# Editing a nanobody against 7,8-dihydroneopterin aldolase

The target, from the Bacteroidota/Chlorobiota group: MKKSLTKLTIKNLEFYAFHGVKDEEKKLGGRYQMDLELYYDSTNAIANDKLSSALNFEDILYTIAGELSQKNFNLIETLAHQILSVVADNYPILSKAIVRIRKFNIPFKGILDYIETEQYFERD

The starting nanobody, numbered sequentially like the target: QVQLVETGGGLVQAGGSLRLSCAASGRLFGILDVAWFRQAPGTEREFVALINLNGKTNYADSVKGRFVISRDNDKNMAYLQMNSLKSEDTAIYYCGAVLHLGSRPLYRPEQYRYWGQGTQVTVSS

This is the structural model for those sequences.
Amino acid sequence: MKKSLTKLTIKNLEFYAFHGVKDEEKKLGGRYQMDLELYYDSTNAIANDKLSSALNFEDILYTIAGELSQKNFNLIETLAHQILSVVADNYPILSKAIVRIRKFNIPFKGILDYIETEQYFERD
Amino acid sequence: QVQLVETGGGLVQAGGSLRLSCAASGRLFGILDVAWFRQAPGTEREFVALINLNGKTNYADSVKGRFVISRDNDKNMAYLQMNSLKSEDTAIYYCGAVLHLGSRPLYRPEQYRYWGQGTQVTVSS
């Protein structure tokens, strides 16, 4: 029988960083937002009403922040991939995760609010 | 949803010491970079000190060797120990915080997302 998966969403997490290829991006940095969608089997957590059997989003954010605190990337696609790798490696309970990264300080001549990349993983 | 409150300001004579505290509400304090800025009348906010989530610190040249920033994540607190105070240290001191996913220190006030309302430090004579 196929089990129901629980989705935990962290939405519009704002952060500051220095990712990008242009010198201005590397020197000045910019504003970013992240969405993170996490899928797991919550059967045990619900049955026991215990956080120790559930996905702790604060611990996840701490793990992501700690692993990325000394890194800068050229591409937001690389940042998204690294966030997924950190989450996949540290939280084996996850069946699937989706990350979206929005970058706001874009040096385009057109009128543009942000660029967004979306990546996901799914376990076999 | 992070709220910051500074305490510990006051009047002190030159050469004296004060310890400022920044109390945070909310559950994510431990992942934020935290900084102190100060503002004297007629000036812009000036960087004083910062501490990242890993405890790495940076100081403005004007306070190096006299001020010490620290944090206690279990209590959701950051501190600024100010020693050998001078009249030019007189200012409103602000605690700022931001989620920073990168390596470079954040020295500019516009890089900080959350702010306290400030505490006055006055150094006499």
């Amino acid at each position: 029988m196929k089990k129901s998966l629980t989705k935990l969403t962290i939405k519009n997490l704002e952060f500051y960083a220095f990712h990008g290829v242009k010198d201005e991006e590397k020197k000045l940095g910019g504003r970013y937002q992240m969405d993170l969608e996490l899928y797991y089997d919550s059967t045990n957590a619900i049955a026991n009403d215990k956080l120790s059997s559930a996905l702790n989003f604060e611990d996840i954010l701490y793990t992501i922040a700690g692993e990325l605190s000394q890194k800068n990337f050229n591409l937001i696609e690389t940042l998204a991939h690294q966030i997924l790798s950190v989450v996949a490696d540290n939280y084996p309970i996850l069946s699937k995760a989706i990350v979206r990264i929005r970058k706001f300080n874009i040096p385009f001549k057109g009128i543009l609010d942000y660029i967004e990349t979306e990546q996901y993983f799914e376990r076999d | 949803q992070v709220q910051l409150v500074e305490t510990g300001g006051g009047l002190v004579q030159a050469g004296g010491s004060l310890r400022l505290s920044c109390a945070a509400s909310g559950r994510l304090f431990g992942i934020l970079d935290v900084a102190w800025f100060r503002q004297a009348p007629g000036t812009e906010r000036e960087f004083v000190a910062l501490i990242n989530l890993n405890g790495k610190t940076n100081y403005a040249d004007s306070v190096k060797g006299r001020f010490v920033i620290s944090r206690d994540n279990d209590k959701n607190m950051a501190y600024l120990q100010m020693n050998s105070l001078k009249s030019e240290d007189t200012a409103i001191y602000y605690c700022g915080a931001v989620l920073h996913l990168g390596s470079r220190p954040l020295y500019r006030p516009e890089q900080y997302r959350y702010w306290g309302q400030g505490t006055q430090v006055t150094v006499s004579s």

The site on this aldolase spanned a strand (Leu13 to Ala17), a helix (around Glu58 to Ser69) and their adjoining loops. The binder's CDR1 and CDR2 met the helix, while CDR3 ran along the strand and reached the loops.

Nothing was measured in a laboratory: every structure and outcome was computed. Each step was compared with the parent sequence, the best design up to that point.

## Step 1: L99D, L101K and G102Y

Together, these CDR3 edits were predicted to compromise binding severely. Binder Leu99 had packed against target Leu13 and Phe15, and Leu101 against target Phe15 and Ala65. The variant had no reliable pose. Charges probably suited this nonpolar patch poorly, though the bulky Tyr102 could also have contributed.

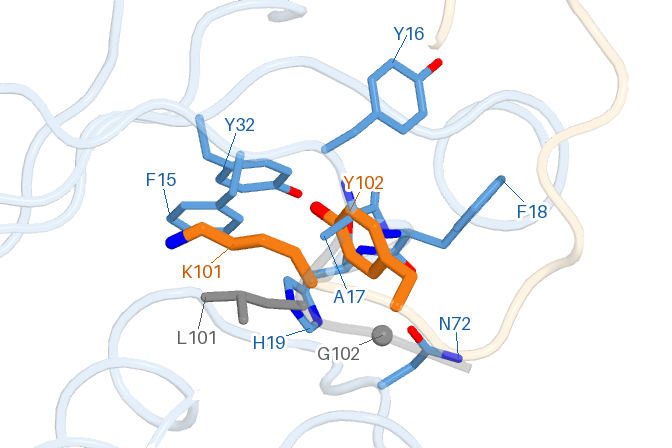
G102Y and L101K overlaid on the parent's pose near target Phe15, Tyr16 and Asn72, with old side chains gray, new ones orange and target residues blue. Each close-up shows one of several predicted models, with close polar atoms joined by dashes; the text counts only contacts that most of the models share.

## Step 2: R27T and L99E

Predicted binding placed R27T with L99E far below the parent sequence. Binder Arg27 in CDR1 had formed a salt bridge with target Glu58, which threonine cannot do, and Glu99 replaced a packed leucine with a charge. With no dependable pose, either explanation remained possible.

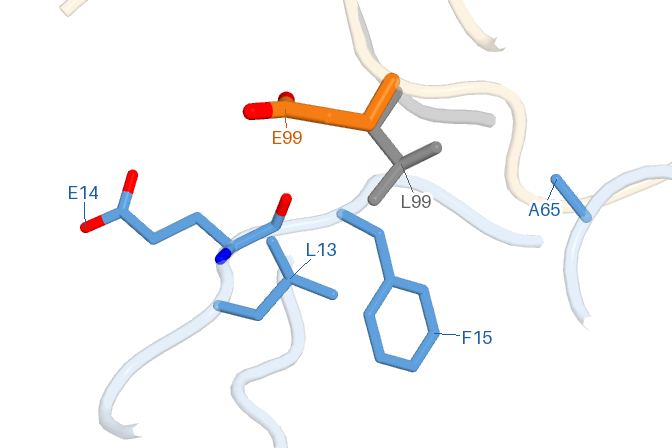
L99E overlaid on the parent's pose beside target Leu13, Glu14 and Phe15.

## Step 3: I31Y and R108L

For I31Y with R108L, the computed verdict was weaker binding. Binder Tyr31 hydrogen-bonded to the backbone of target Glu58 but lost isoleucine's packing on target Leu61 and Ala65. Binder Leu108 could not keep arginine's hydrogen bonds to target Tyr16 and the target's Leu28 backbone. CDR2 lost helix contacts too, so several losses may have added up.

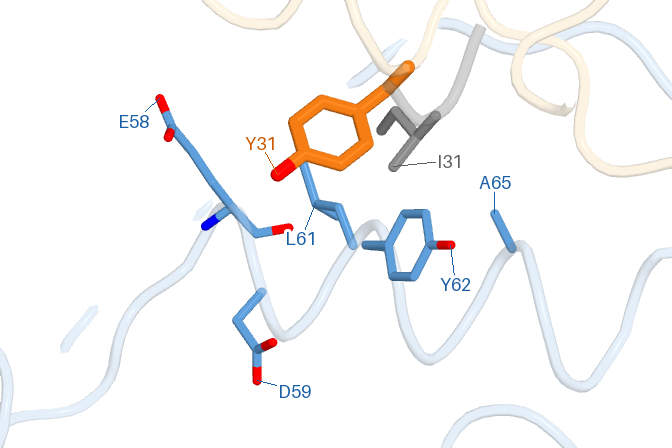
I31Y beside target Glu58, Leu61, Tyr62 and Ala65.

## Step 4: L28V and L53F

L28V and L53F yielded a binder predicted to match the parent sequence. In CDR1, the shorter Val28 only grazed target Glu58 and Leu61, where leucine had packed. In CDR2, Phe53 extended leucine's contact with target Ala65 to Gly66 and Ser69, but binder Asn54 lost its hydrogen bond. Gains and losses may have cancelled.

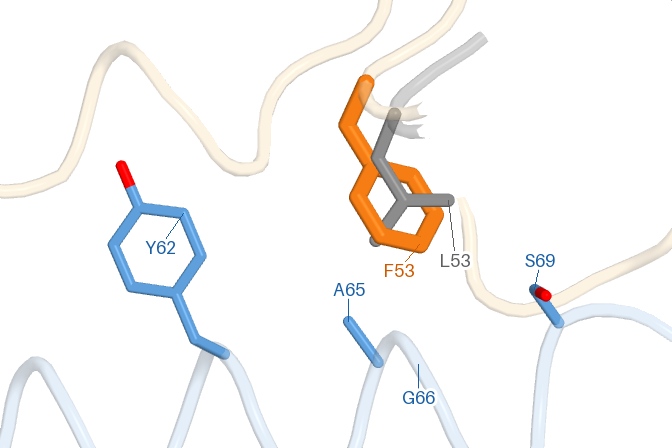
L53F beside target Ala65, Gly66 and Ser69.

## Step 5: L101K, P105R and R113S

In the modelled complex, this triple variant bound far less favorably than the parent sequence. No trustworthy pose emerged. Lysine again displaced the binder leucine lying against target Phe15, a likely cost. However, the edits also removed binder Arg113's salt bridge to target Glu14 and a proline that may have shaped CDR3.

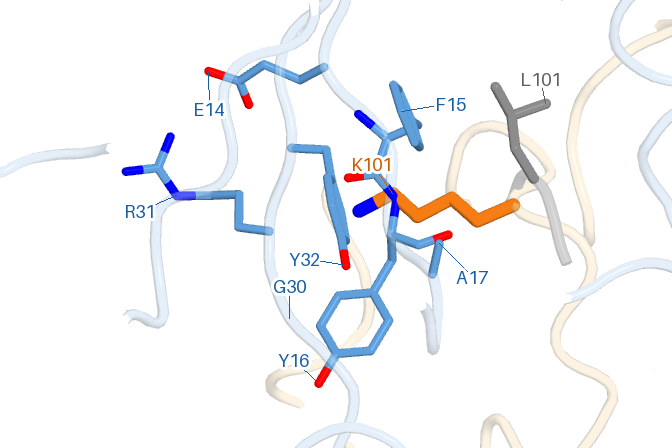
L101K overlaid on the parent's pose near target Phe15, Tyr16 and Ala17.

## Step 6: N54L, G102W and P105K

With these edits in place, predicted binding was much weaker. Binder Asn54 had hydrogen-bonded to target Ser69, while Gly102 had skimmed target Leu68 to Asn72. Tryptophan may not have fitted there, but without a credible pose its effect could not be separated from losing the asparagine and proline.

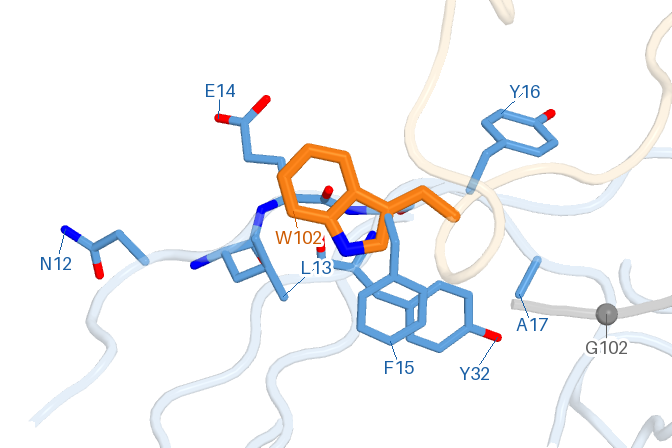
G102W overlaid on the parent's pose, with target Leu13, Phe15, Tyr16 and Tyr32.

## Step 7: K56E and H100Q

K56E with H100Q was predicted to boost binding. Binder Glu56 in CDR2 just reached target Gln70, where lysine had made no lasting contact, and Gln100 brushed target Tyr16 and Phe18 much as histidine had. Binder Ser103 gained a hydrogen bond to target Ser69 and lost one to Asn72. These contacts did not clearly explain the gain. Both edits were carried forward.

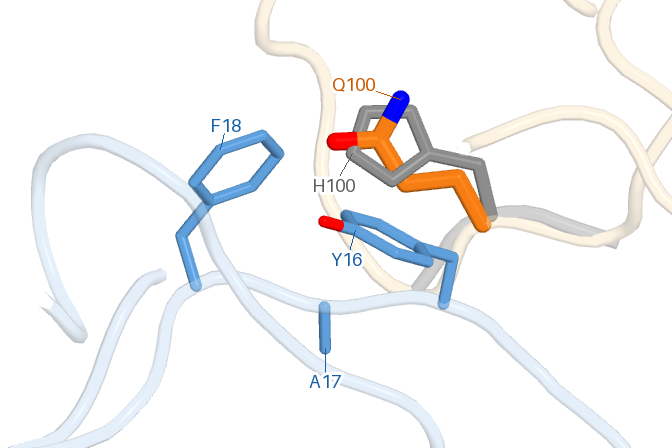
H100Q beside target Tyr16, Ala17 and Phe18.

## Step 8: N54S and G102Y

The prediction put N54S with G102Y far below the parent sequence. Binder Tyr102 packed on target Gln70, Lys71 and Asn72 and made a backbone hydrogen bond, more than glycine had managed. Yet binder positions 54 and 103 both lost their hydrogen bonds to target Ser69, and Leu53 left target Ala65. The ring may have bought local contacts by displacing its neighbors.

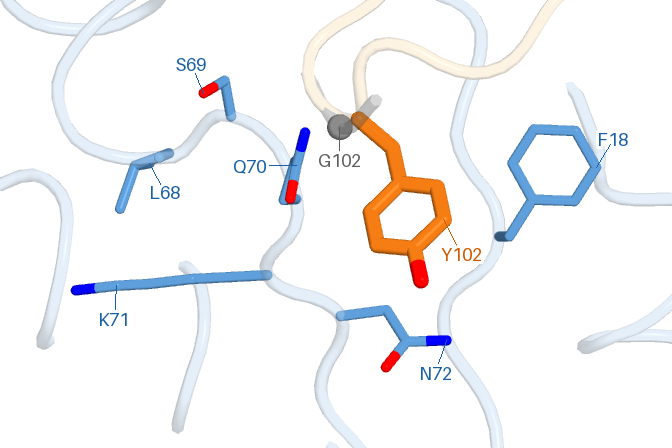
G102Y beside target Ser69, Gln70, Lys71 and Asn72.

## Step 9: S103D and L106I

For S103D with L106I, the computed verdict was little change. Binder Asp103 kept serine's backbone bond to target Ser69 and its packing on Gln70, but lost two other hydrogen bonds. Binder Ile106 covered target Tyr16 and Phe18 as leucine had, suggesting that either shape suited these rings.

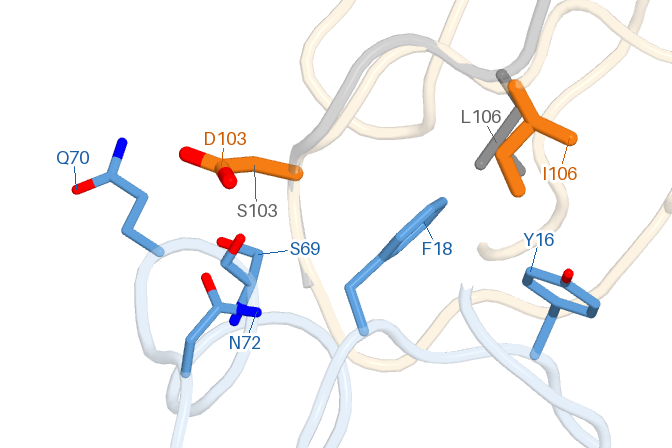
S103D and L106I with target Tyr16, Phe18, Ser69 and Gln70.

## Step 10: I31F and S103T

I31F and S103T gave predicted binding equivalent to that of the parent sequence. Binder Phe31 kept isoleucine's packing on target Leu61 and Tyr62, exchanging Ala65 for Glu58. Binder Thr103 still hydrogen-bonded to target Gln70 but no longer to Ser69. Contacts seemed to be redistributed without net benefit.

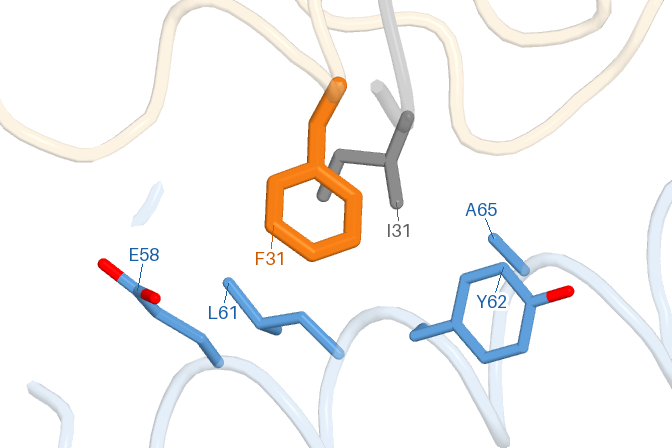
I31F beside target Glu58, Leu61, Tyr62 and Ala65.

## Step 11: L99I and Q111V

As modelled, the L99I and Q111V variant bound about as favorably as the parent sequence. Binder Ile99 preserved the packing on target Leu13 and Phe15 and the backbone bond to Tyr16. Binder Val111 rested on that tyrosine as glutamine had. Unlike the earlier acids, isoleucine kept position 99 nonpolar, which probably mattered more than its exact shape.

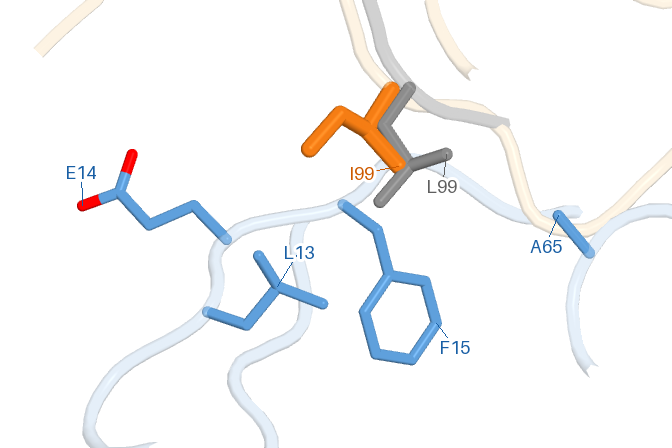
L99I beside target Leu13, Glu14 and Phe15.

## Step 12: I31F and R104G

With I31F and R104G in place, predicted binding was stronger. Binder Phe31 packed on target Leu61 and Tyr62, while Gly104 gave up arginine's packing on target Phe18 and hydrogen bond to the Lys26 backbone. Nearby, binder Leu101 gained contacts with target Ile64 and His19. Since I31F had brought no net gain in step 10, glycine may have helped CDR3 settle, though R104G was never tried alone. Both edits were kept.

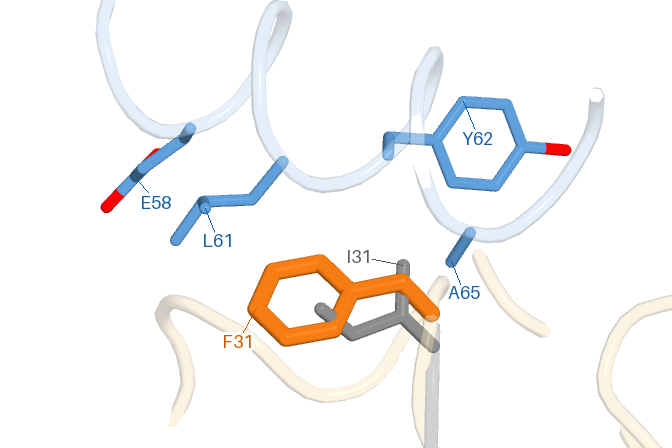
I31F with the target's Glu58, Leu61, Tyr62 and Ala65.

## Step 13: R27T and L101D

R27T with L101D was predicted to undermine binding badly, and left no reliable pose. Binder Arg27 had by now only been packing on target Glu58, whereas Leu101 had lain against target Phe15, Ile64 and Ala65. Burying aspartate there seemed the likelier problem, consistent with the lysine variants.

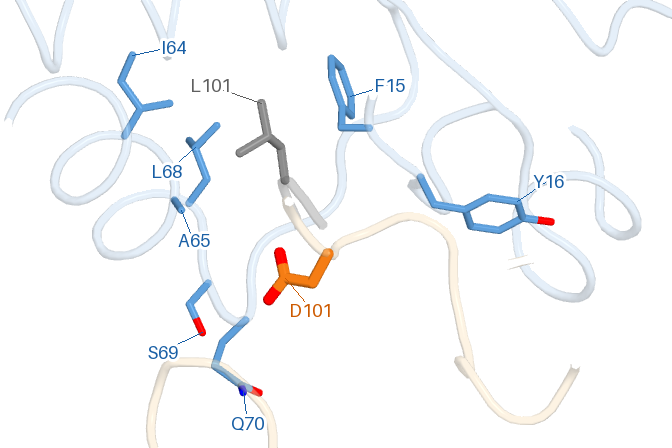
L101D overlaid on the parent's pose near target Phe15, Ile64 and Ala65.

## Step 14: G30S, E56I and S103T

Computed binding placed these three edits above the parent sequence. Binder Ser30 hydrogen-bonded to target Glu58 and packed on Tyr62, which glycine had only grazed. Binder Thr103 added packing on target Lys71, while Ile56 lost glutamate's bond to target Gln70. Binder Leu101 also reached target Met34, and Gly102 formed a backbone bond with target Leu68. A closer fit on both loops may explain the gain. All three edits were carried forward.

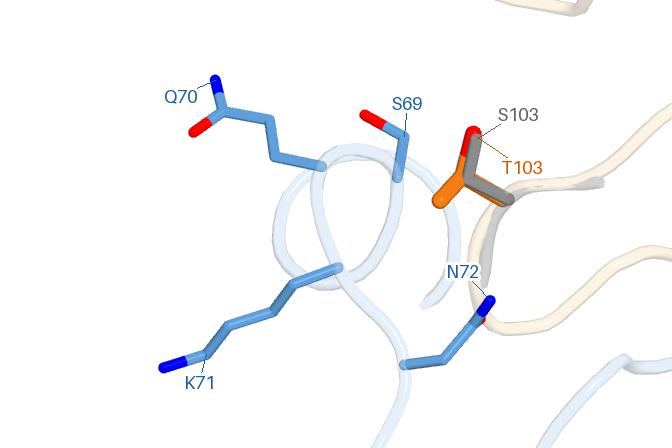
S103T beside target Gln70, Lys71 and Asn72.

## Step 15: V98Y and G102V

For V98Y with G102V, the computed verdict was far weaker binding, with no dependable pose. Binder Val98 had only brushed target Tyr16, while Gly102 had bonded to the backbone of target Leu68. Even valine may have crowded that close approach or restricted the backbone, although Tyr98 could also have disturbed CDR3.

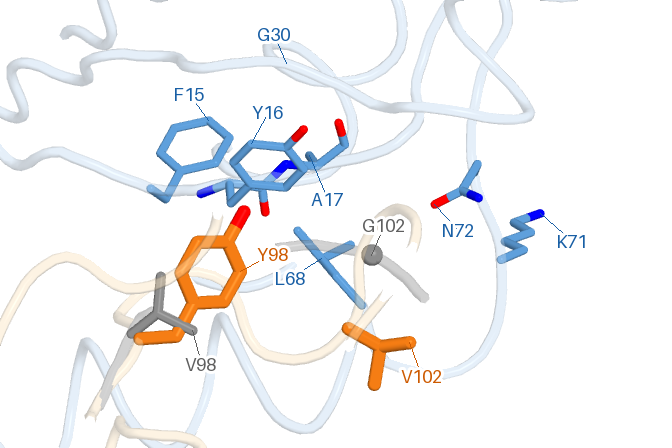
G102V and V98Y overlaid on the parent's pose near target Tyr16, Leu68 and Asn72.

## Step 16: R27L and L99M

R27L and L99M yielded predicted binding level with that of the parent sequence. At binder position 27, both arginine and leucine made only marginal contact. Binder Met99 kept leucine's strand contacts and reached target Leu61, but Ser30 lost its bond to target Glu58. Position 99 again appeared to accept another nonpolar side chain.

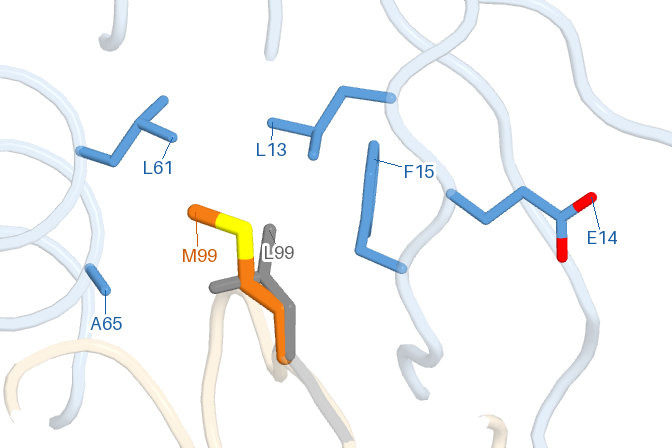
L99M beside target Leu13, Phe15 and Leu61.

## The final design

The best design came from step 14: QVQLVETGGGLVQAGGSLRLSCAASGRLFSFLDVAWFRQAPGTEREFVALINLNGITNYADSVKGRFVISRDNDKNMAYLQMNSLKSEDTAIYYCGAVLQLGTGPLYRPEQYRYWGQGTQVTVSS

It differed from the start by G30S, I31F, K56I, H100Q, S103T and R104G. Its predicted binding was far better, and its interface was modelled with confidence.

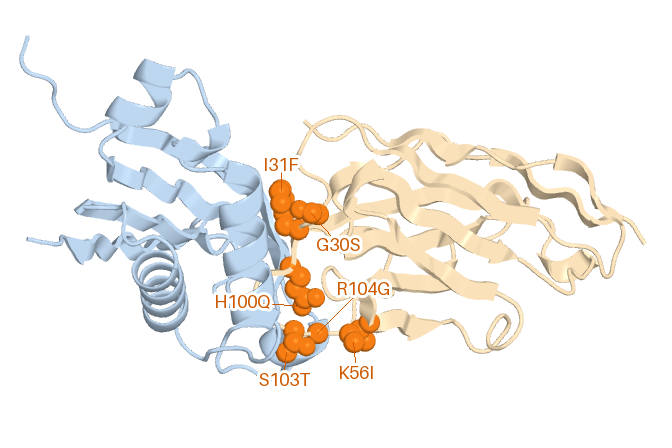
The whole final complex, with the target pale blue, the binder pale orange and side chains that differ from the start as orange spheres.

## What this target wants

The predictions favored a nonpolar CDR3 core: leucine, isoleucine or methionine at binder position 99 against target Leu13 and Phe15, and Leu101 against target Phe15, Met34, Ile64 and Ala65. They also favored Gly102, whose backbone bonded to target Leu68.

Around that core, the best design set binder Ser30, Phe31 and Leu53 on the helix, Thr103 on the following loop beside a flexible Gly104, and Leu106 on target Phe18. It retained polar links from binder Asn54 to target Ser69, Arg108 to Tyr16, and Arg113 to Glu14.

The changes to avoid were charges at binder positions 99 or 101 and larger residues at 102, each of which always accompanied a large predicted loss. Because every step combined edits, these preferences remained inferences.